The target was a YlxP-like protein from Bacillota.

Target sequence: MIVLGMKVSFLIYHSYSLKDKRSVIKSIIKKTQNKFNVSISEVEAYDTINQGVLGIAVVSNNRIVCQQTLDQVIQEIEDNGEVEIHSIEREEL

Starting nanobody, numbered sequentially along the chain: QLQLVESGGGLVQAGGSMRLSCAASRNLSNGLMGWHRQAPGKQRELVAKIVDTLIKYADSVKGRFTISRDNTKNTVYLQMNSLKVEDTAVYYCAATIPEELKTYWGQGTQVTVSS

Computed backbone of the complex, before any changes:
Amino acid sequence: MIVLGMKVSFLIYHSYSLKDKRSVIKSIIKKTQNKFNVSISEVEAYDTINQGVLGIAVVSNNRIVCQQTLDQVIQEIEDNGEVEIHSIEREEL
Amino acid sequence: QLQLVESGGGLVQAGGSMRLSCAASRNLSNGLMGWHRQAPGKQRELVAKIVDTLIKYADSVKGRFTISRDNTKNTVYLQMNSLKVEDTAVYYCAATIPEELKTYWGQGTQVTVSS
Repeated sequence: MIVLGMKVSFLIYHSYSLKDKRSVIKSIIKKTQNKFNVSISEVEAYDTINQGVLGIAVVSNNRIVCQQTLDQVIQEIEDNGEVEIHSIEREEL
Repeated sequence: QLQLVESGGGLVQAGGSMRLSCAASRNLSNGLMGWHRQAPGKQRELVAKIVDTLIKYADSVKGRFTISRDNTKNTVYLQMNSLKVEDTAVYYCAATIPEELKTYWGQGTQVTVSS
């Protein structure tokens, strides 16, 4: 059993309130859950208007499949167009 | 605090190649780094950026420029091939400290492409 995780931190373009941020975060989480079989949640920076921090985890019997899934989630978040990714921390769980 | 030191700029003939380097004063291996450029009378524009497995290029440089990083040296590189006169600009290194929502900039290095 392989469990890989990552923490993705990003700047949210054009966010002027926590309501704006919450809308962007919900959209990213929903799109990610609809496309990928991963666990995803906001994990930090709850009170910061223009920053999001998401934790993502994936399980498989194949390490390469886990790595590829996380790489695709990173690309999906970037392609959203509402955010700029500033850091990624990976961890094997 | 973060210091970024660019090197490798200068004068080059059209069709030539040049490699820019940017050394960071601390380890940024999990953070965003990249290159921007500003030509006279124009706005600063993204050239290339890298964070983890994500690499992105401006359309105008795709296939000619390559960004890479060496985390053991805290350094990001820009290999510029098939240079054109319109690539003439001041090139700036940019980086983000992961704990901060702040972009740090180098002083810039001039790249001049002559015909």

All structures and binding effects described here were predicted, and none were measured.

The first design, G31Q in CDR1, was superior to the starting nanobody by the score and became the working design. Like the glycine, the glutamine only grazed target H86 and S87, so its own contacts did not explain the gain. Elsewhere, new packing included binder N30 against target I88 and binder P98 against target H86, while N30 lost its hydrogen bond to target E89.

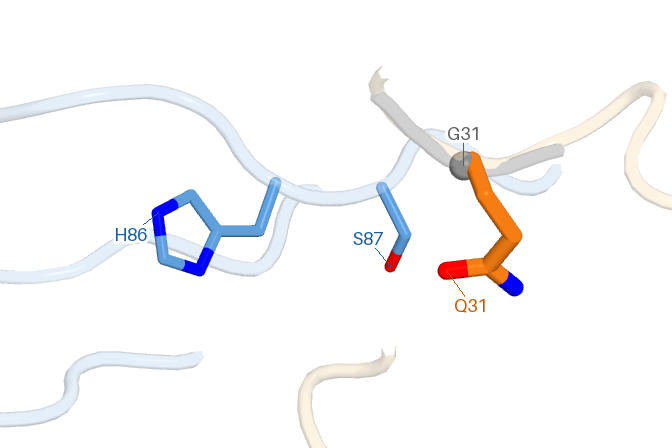
G31Q beside target H86 and S87, with the old side chain in gray, the new one in orange and target residues in blue. In every panel, a dashed line is a polar contact in that particular model; the discussion ignores those that don't recur across predictions.

L54M in CDR2 was predicted to be damaging, and leucine stayed. The leucine had rested against E78 on the target's helix, and methionine reached I74 as well, but binder K56 lost its packing against E78. A compact, branched side chain may suit this surface better than a flexible one.

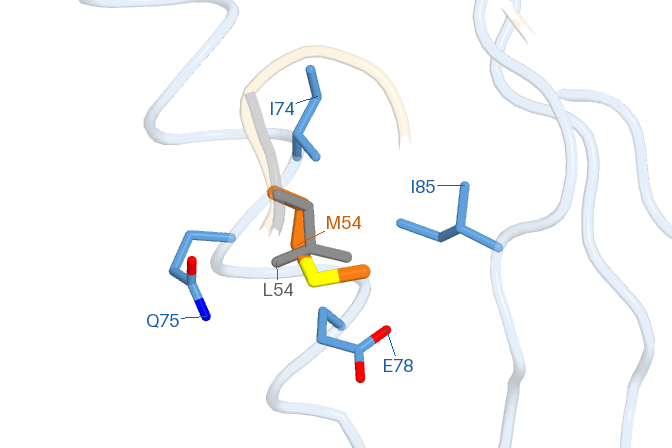
L54M with target I74, Q75, E78 and I85.

Pairing L32S in CDR1 with T53H in CDR2 gave a design inferior by the score. Serine kept the backbone hydrogen bond to target H86 and added further hydrogen bonding there, but lost leucine's packing against target E84. Histidine gave up threonine's contact with target D71 and only brushed R90. Either swap could have been responsible, and neither was kept.

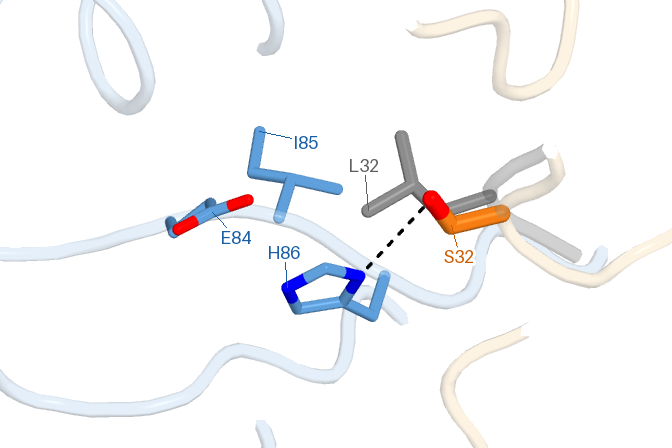
L32S with target E84, I85 and H86.

N30F and L32T, both in CDR1, were together predicted to be severely damaging. Phenylalanine preserved the backbone hydrogen bond to target I88 but no longer packed against it. Threonine hydrogen-bonded to the backbone of target I85 and H86 while losing contact with E84. The added polar bonds apparently did not compensate for the lost packing, though the two swaps could not be separated.

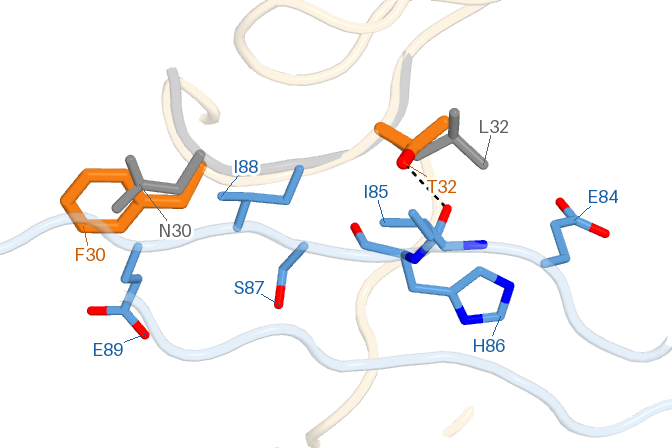
N30F and L32T along the target strand from E84 to E89.

Q31E was inferior to the working design by the score. Glutamate, like glutamine, made only marginal contact with target H86 and S87, so the contacts offered no explanation. Possibly a negative charge was unwelcome near a target strand that already carries E84 and E89.

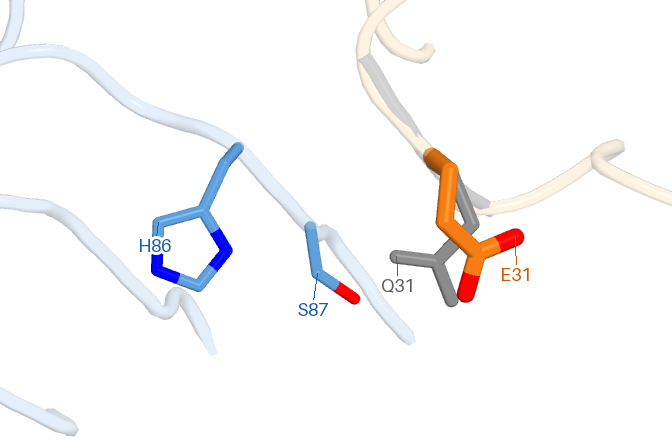
Q31E beside target H86 and S87.

The score placed L32Y as far inferior. Tyrosine held the backbone hydrogen bond and the packing with target H86 but lost target E84, and binder P98 came away from H86. The large ring probably fitted poorly where leucine had lain across the strand.

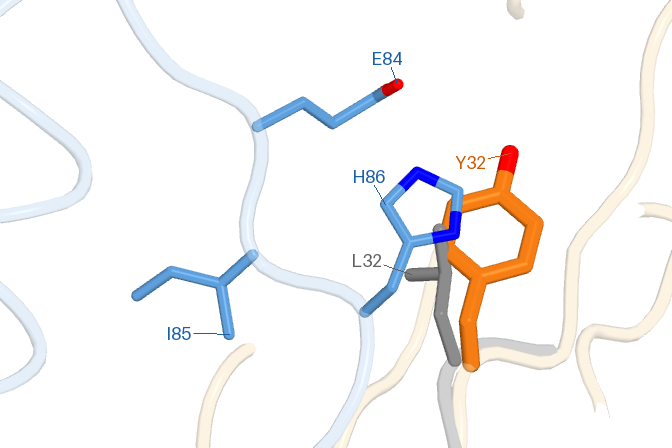
L32Y with target E84, I85 and H86.

K56R in CDR2, combined with L101Q in CDR3, was predicted to be advantageous, and both swaps joined G31Q in the working design. Lysine had packed against target E78, whereas arginine formed a hydrogen bond to Q75 and a salt bridge with D79 on the same helix. Binder position 101 remained peripheral, with leucine skimming target Q51 and glutamine skimming T48 and Q51. Arginine's broad, charged tip seemed the likelier source of the gain, but this design did not isolate it.

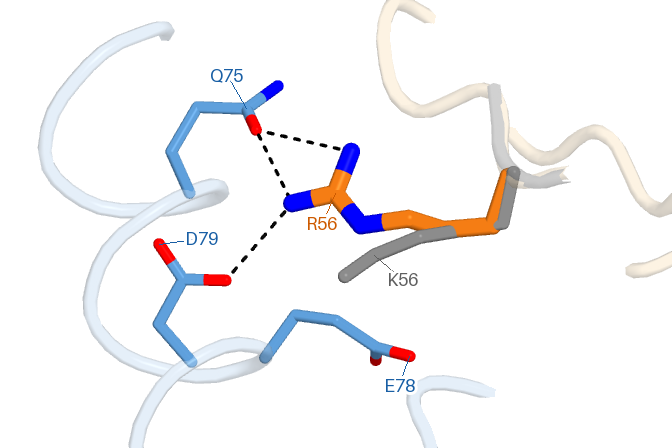
K56R with target Q75, E78 and D79.

T53R was inferior by the score to the new working design. Arginine replaced threonine's packing against target D71 with a salt bridge, but also brought a positive charge close to target R90. Binder K49 lost its salt bridge with target E78, while binder R56 gained one there and lost its bond to target Q75. Repulsion and this rearrangement may have outweighed the new attraction.

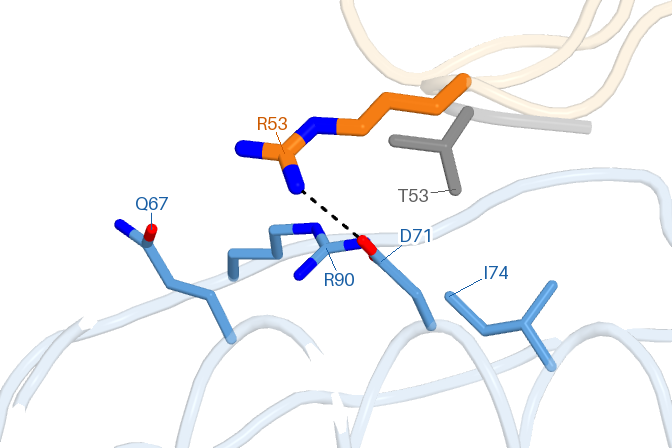
T53R with target Q67, D71, I74 and R90.

P98A in CDR3 was superior by the score and was carried forward. Proline had packed against target H86 and S87, and alanine retained only H86. However, binder Q101 now hydrogen-bonded to target N50 and packed against Q51, and binder N30 regained its bond to target E89. Removing the proline ring may have let the loop settle more favorably.

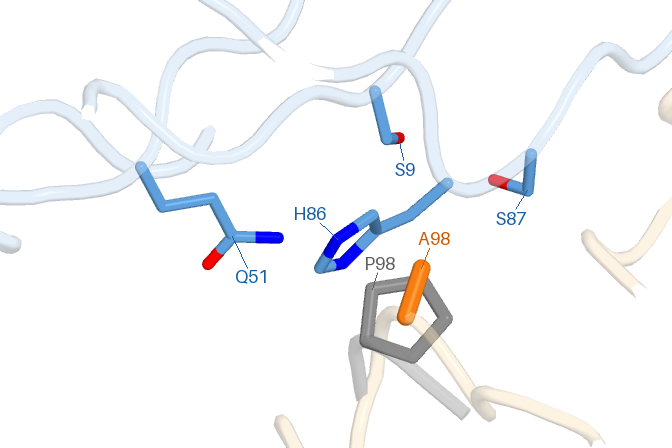
P98A with target S9, Q51, H86 and S87.

A design carrying L32H and T53A was far inferior by the score. Histidine turned leucine's packing against target E84 into a hydrogen bond while staying engaged with H86. Alanine had no stable contact with the target, whereas threonine had both packed against and hydrogen-bonded to target D71. Each swap plausibly contributed.

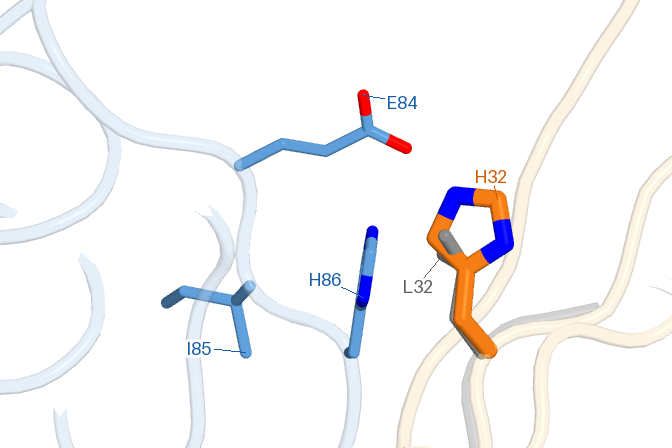
L32H with target E84, I85 and H86.

Q101N was predicted to be tolerated, with essentially no change, and the working design kept glutamine. The shorter amide still lay against Q51 in the target's loop but lost the hydrogen bond to N50, which suggested that this bond mattered little by itself.

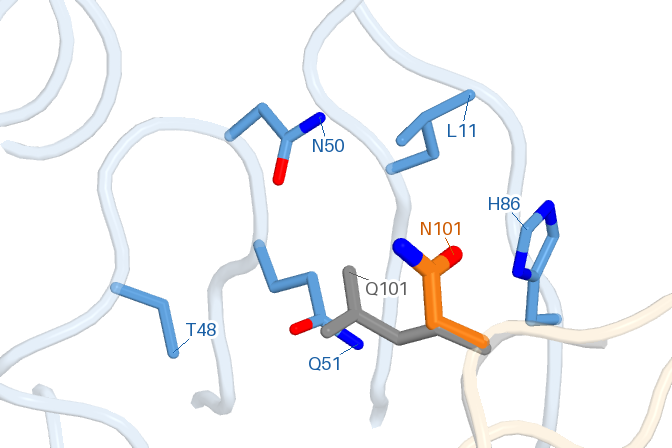
Q101N with nearby target residues, including T48, N50 and Q51.

For T96L in CDR3, the predicted effect was strongly damaging. Both side chains packed against target H86, but with leucine present, binder Q101 lost its hold on target N50 and Q51, and binder N30 lost its bond to target E89. The extra bulk may have pushed neighboring parts of the interface apart.

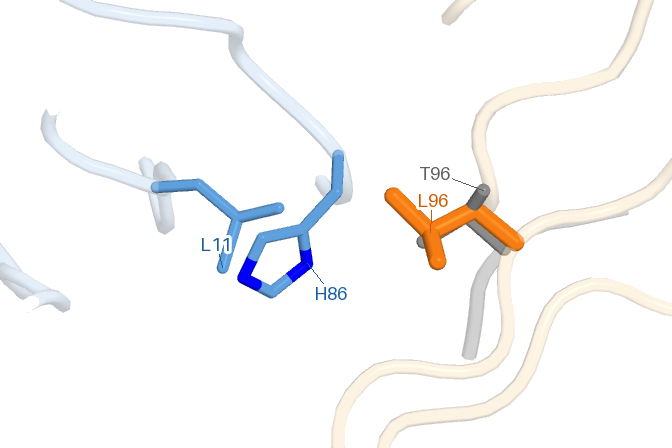
T96L with target L11 and H86.

L54F together with Q101S was inferior by the score. Leucine had spanned target E78 on the helix and I85 on the strand, while phenylalanine packed only against the helix, at Q75 and E78. Serine hydrogen-bonded to target Q51 in place of glutamine's contacts with N50 and Q51. The result was consistent with the preference for leucine seen with L54M, although the serine could also have contributed.

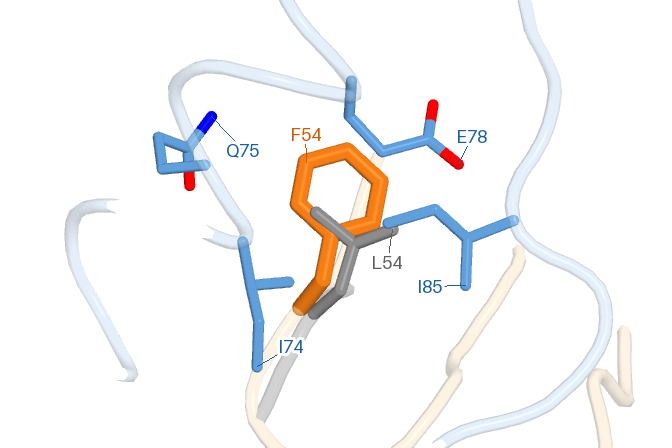
L54F with target I74, Q75, E78 and I85.

R56Q was predicted to be damaging. The neutral glutamine lost both the salt bridge with target D79 and the hydrogen bond to Q75, and scarcely reached E78. As a single swap, it supported the idea that arginine's charge and reach were useful against this acidic helix.

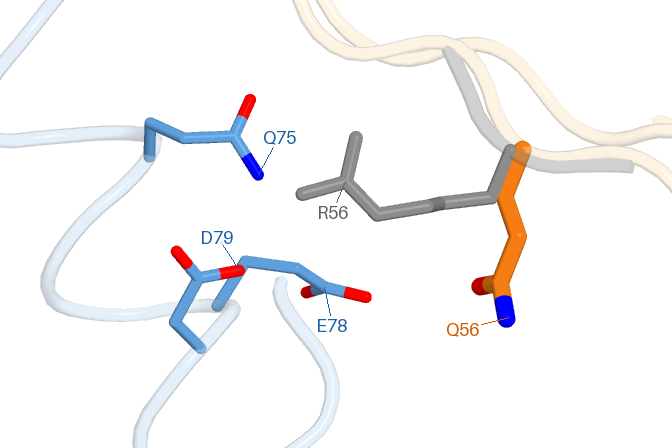
R56Q with target Q75, E78 and D79.

L32S, this time alone, was far inferior to the working design by the score. The backbone hydrogen bond and packing with target H86 survived, but the packing against E84 did not. Binder T53 and R56 also lost their hydrogen bonds to the target helix. Backbone pairing seemed insufficient without leucine's nonpolar side chain.

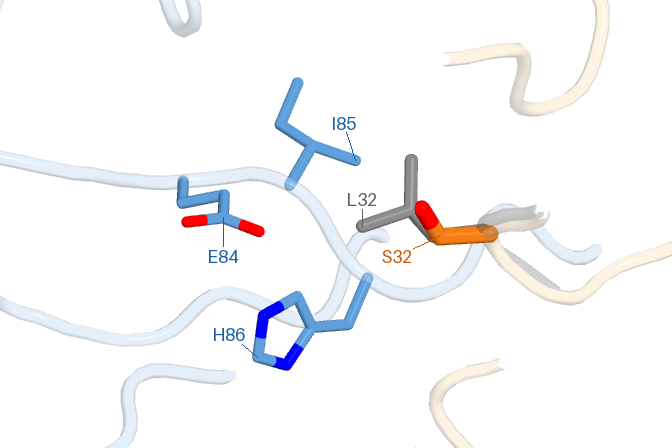
L32S beside target E84, I85 and H86.

With R56G, the design was inferior by the score. Glycine had no side chain to replace arginine's bonds to target Q75 and D79 and made no lasting contact. Binder K49 also lost its salt bridge with target E84. As with glutamine, losing the charged link to the helix was a likely cause.

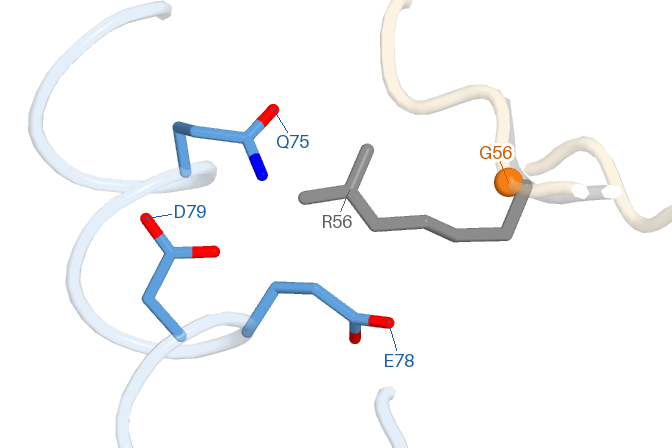
R56G with target Q75, E78 and D79.

The CDR2 pair D52N and T53I was predicted to be tolerated, about level with the working design, and was not adopted. Asparagine still packed against target I88 and removed the like-charge approach to D71, but reduced the salt bridge with R90 to a hydrogen bond. Isoleucine lost threonine's hydrogen bond to target D71 while extending its packing to I74. These gains and losses may have roughly cancelled.

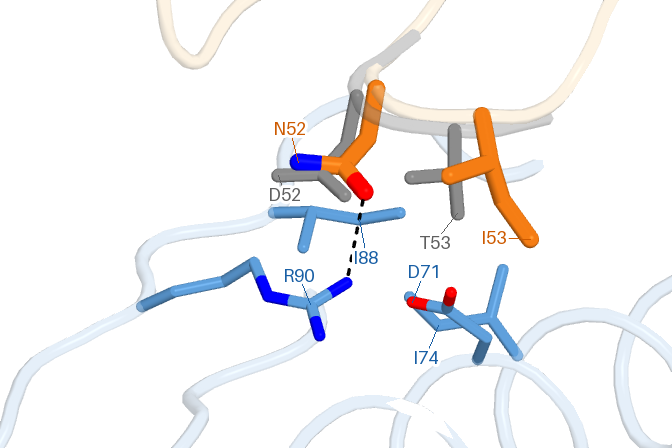
D52N and T53I with target D71, I74, I88 and R90.

Combining L32F with Q101N was predicted to be severely damaging. Phenylalanine kept leucine's contacts with target E84 and H86, and asparagine hydrogen-bonded to target Q51 instead of N50, while binder N30 lost its contacts with target E89. Since Q101N alone had been tolerated, L32F was the likelier cause. Touching E84 was apparently not enough, and leucine's particular size and shape seemed to matter.

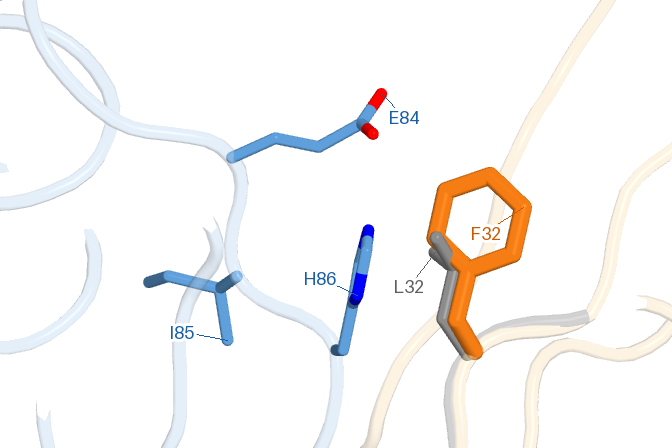
L32F with target E84, I85 and H86.

The best design overall carried G31Q, K56R, P98A and L101Q. It was far superior to the starting nanobody by the score, and its interface was predicted with confidence.

Final sequence: QLQLVESGGGLVQAGGSMRLSCAASRNLSNQLMGWHRQAPGKQRELVAKIVDTLIRYADSVKGRFTISRDNTKNTVYLQMNSLKVEDTAVYYCAATIAEEQKTYWGQGTQVTVSS

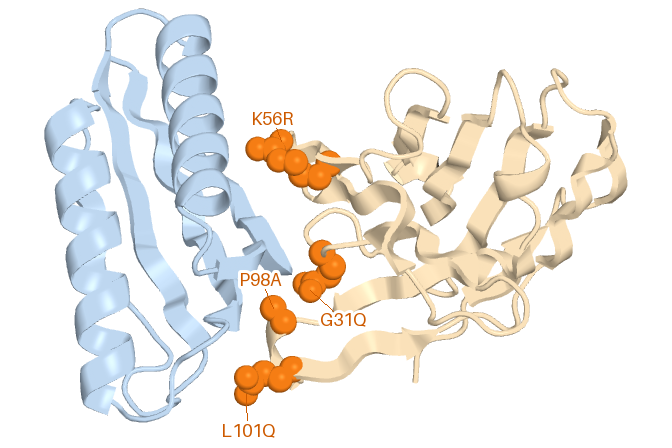
The final complex, with the target in pale blue, the binder in pale orange and the side chains that differ from the start as orange spheres.

The predictions favored a binder that paired its backbone with the target strand, through binder N30 to target I88 and binder L32 to target H86. Leucine at 32 was the clearest preference, since every design with a small polar or aromatic replacement was inferior, usually by a wide margin. Beside target H86, the binder did best with small side chains, threonine rather than leucine at 96 and alanine rather than proline at 98. Glutamine was preferred to glycine or glutamate at binder position 31.

Along the target's acidic helix, the predictions favored arginine at binder position 56, reaching target Q75 and D79, and leucine at 54, lying between target E78 and I85. Binder K49, bridging target E78 and E84, and binder V51, packed against the strand, also formed part of the interface but were never varied. There was some latitude at binder position 101, where either amide served, and at 52 and 53, where asparagine with isoleucine matched aspartate with threonine. The changes to avoid, on these predictions, were replacing binder L32, adding bulk at 96, removing the arginine at 56, and placing a positive charge at 53 near target R90.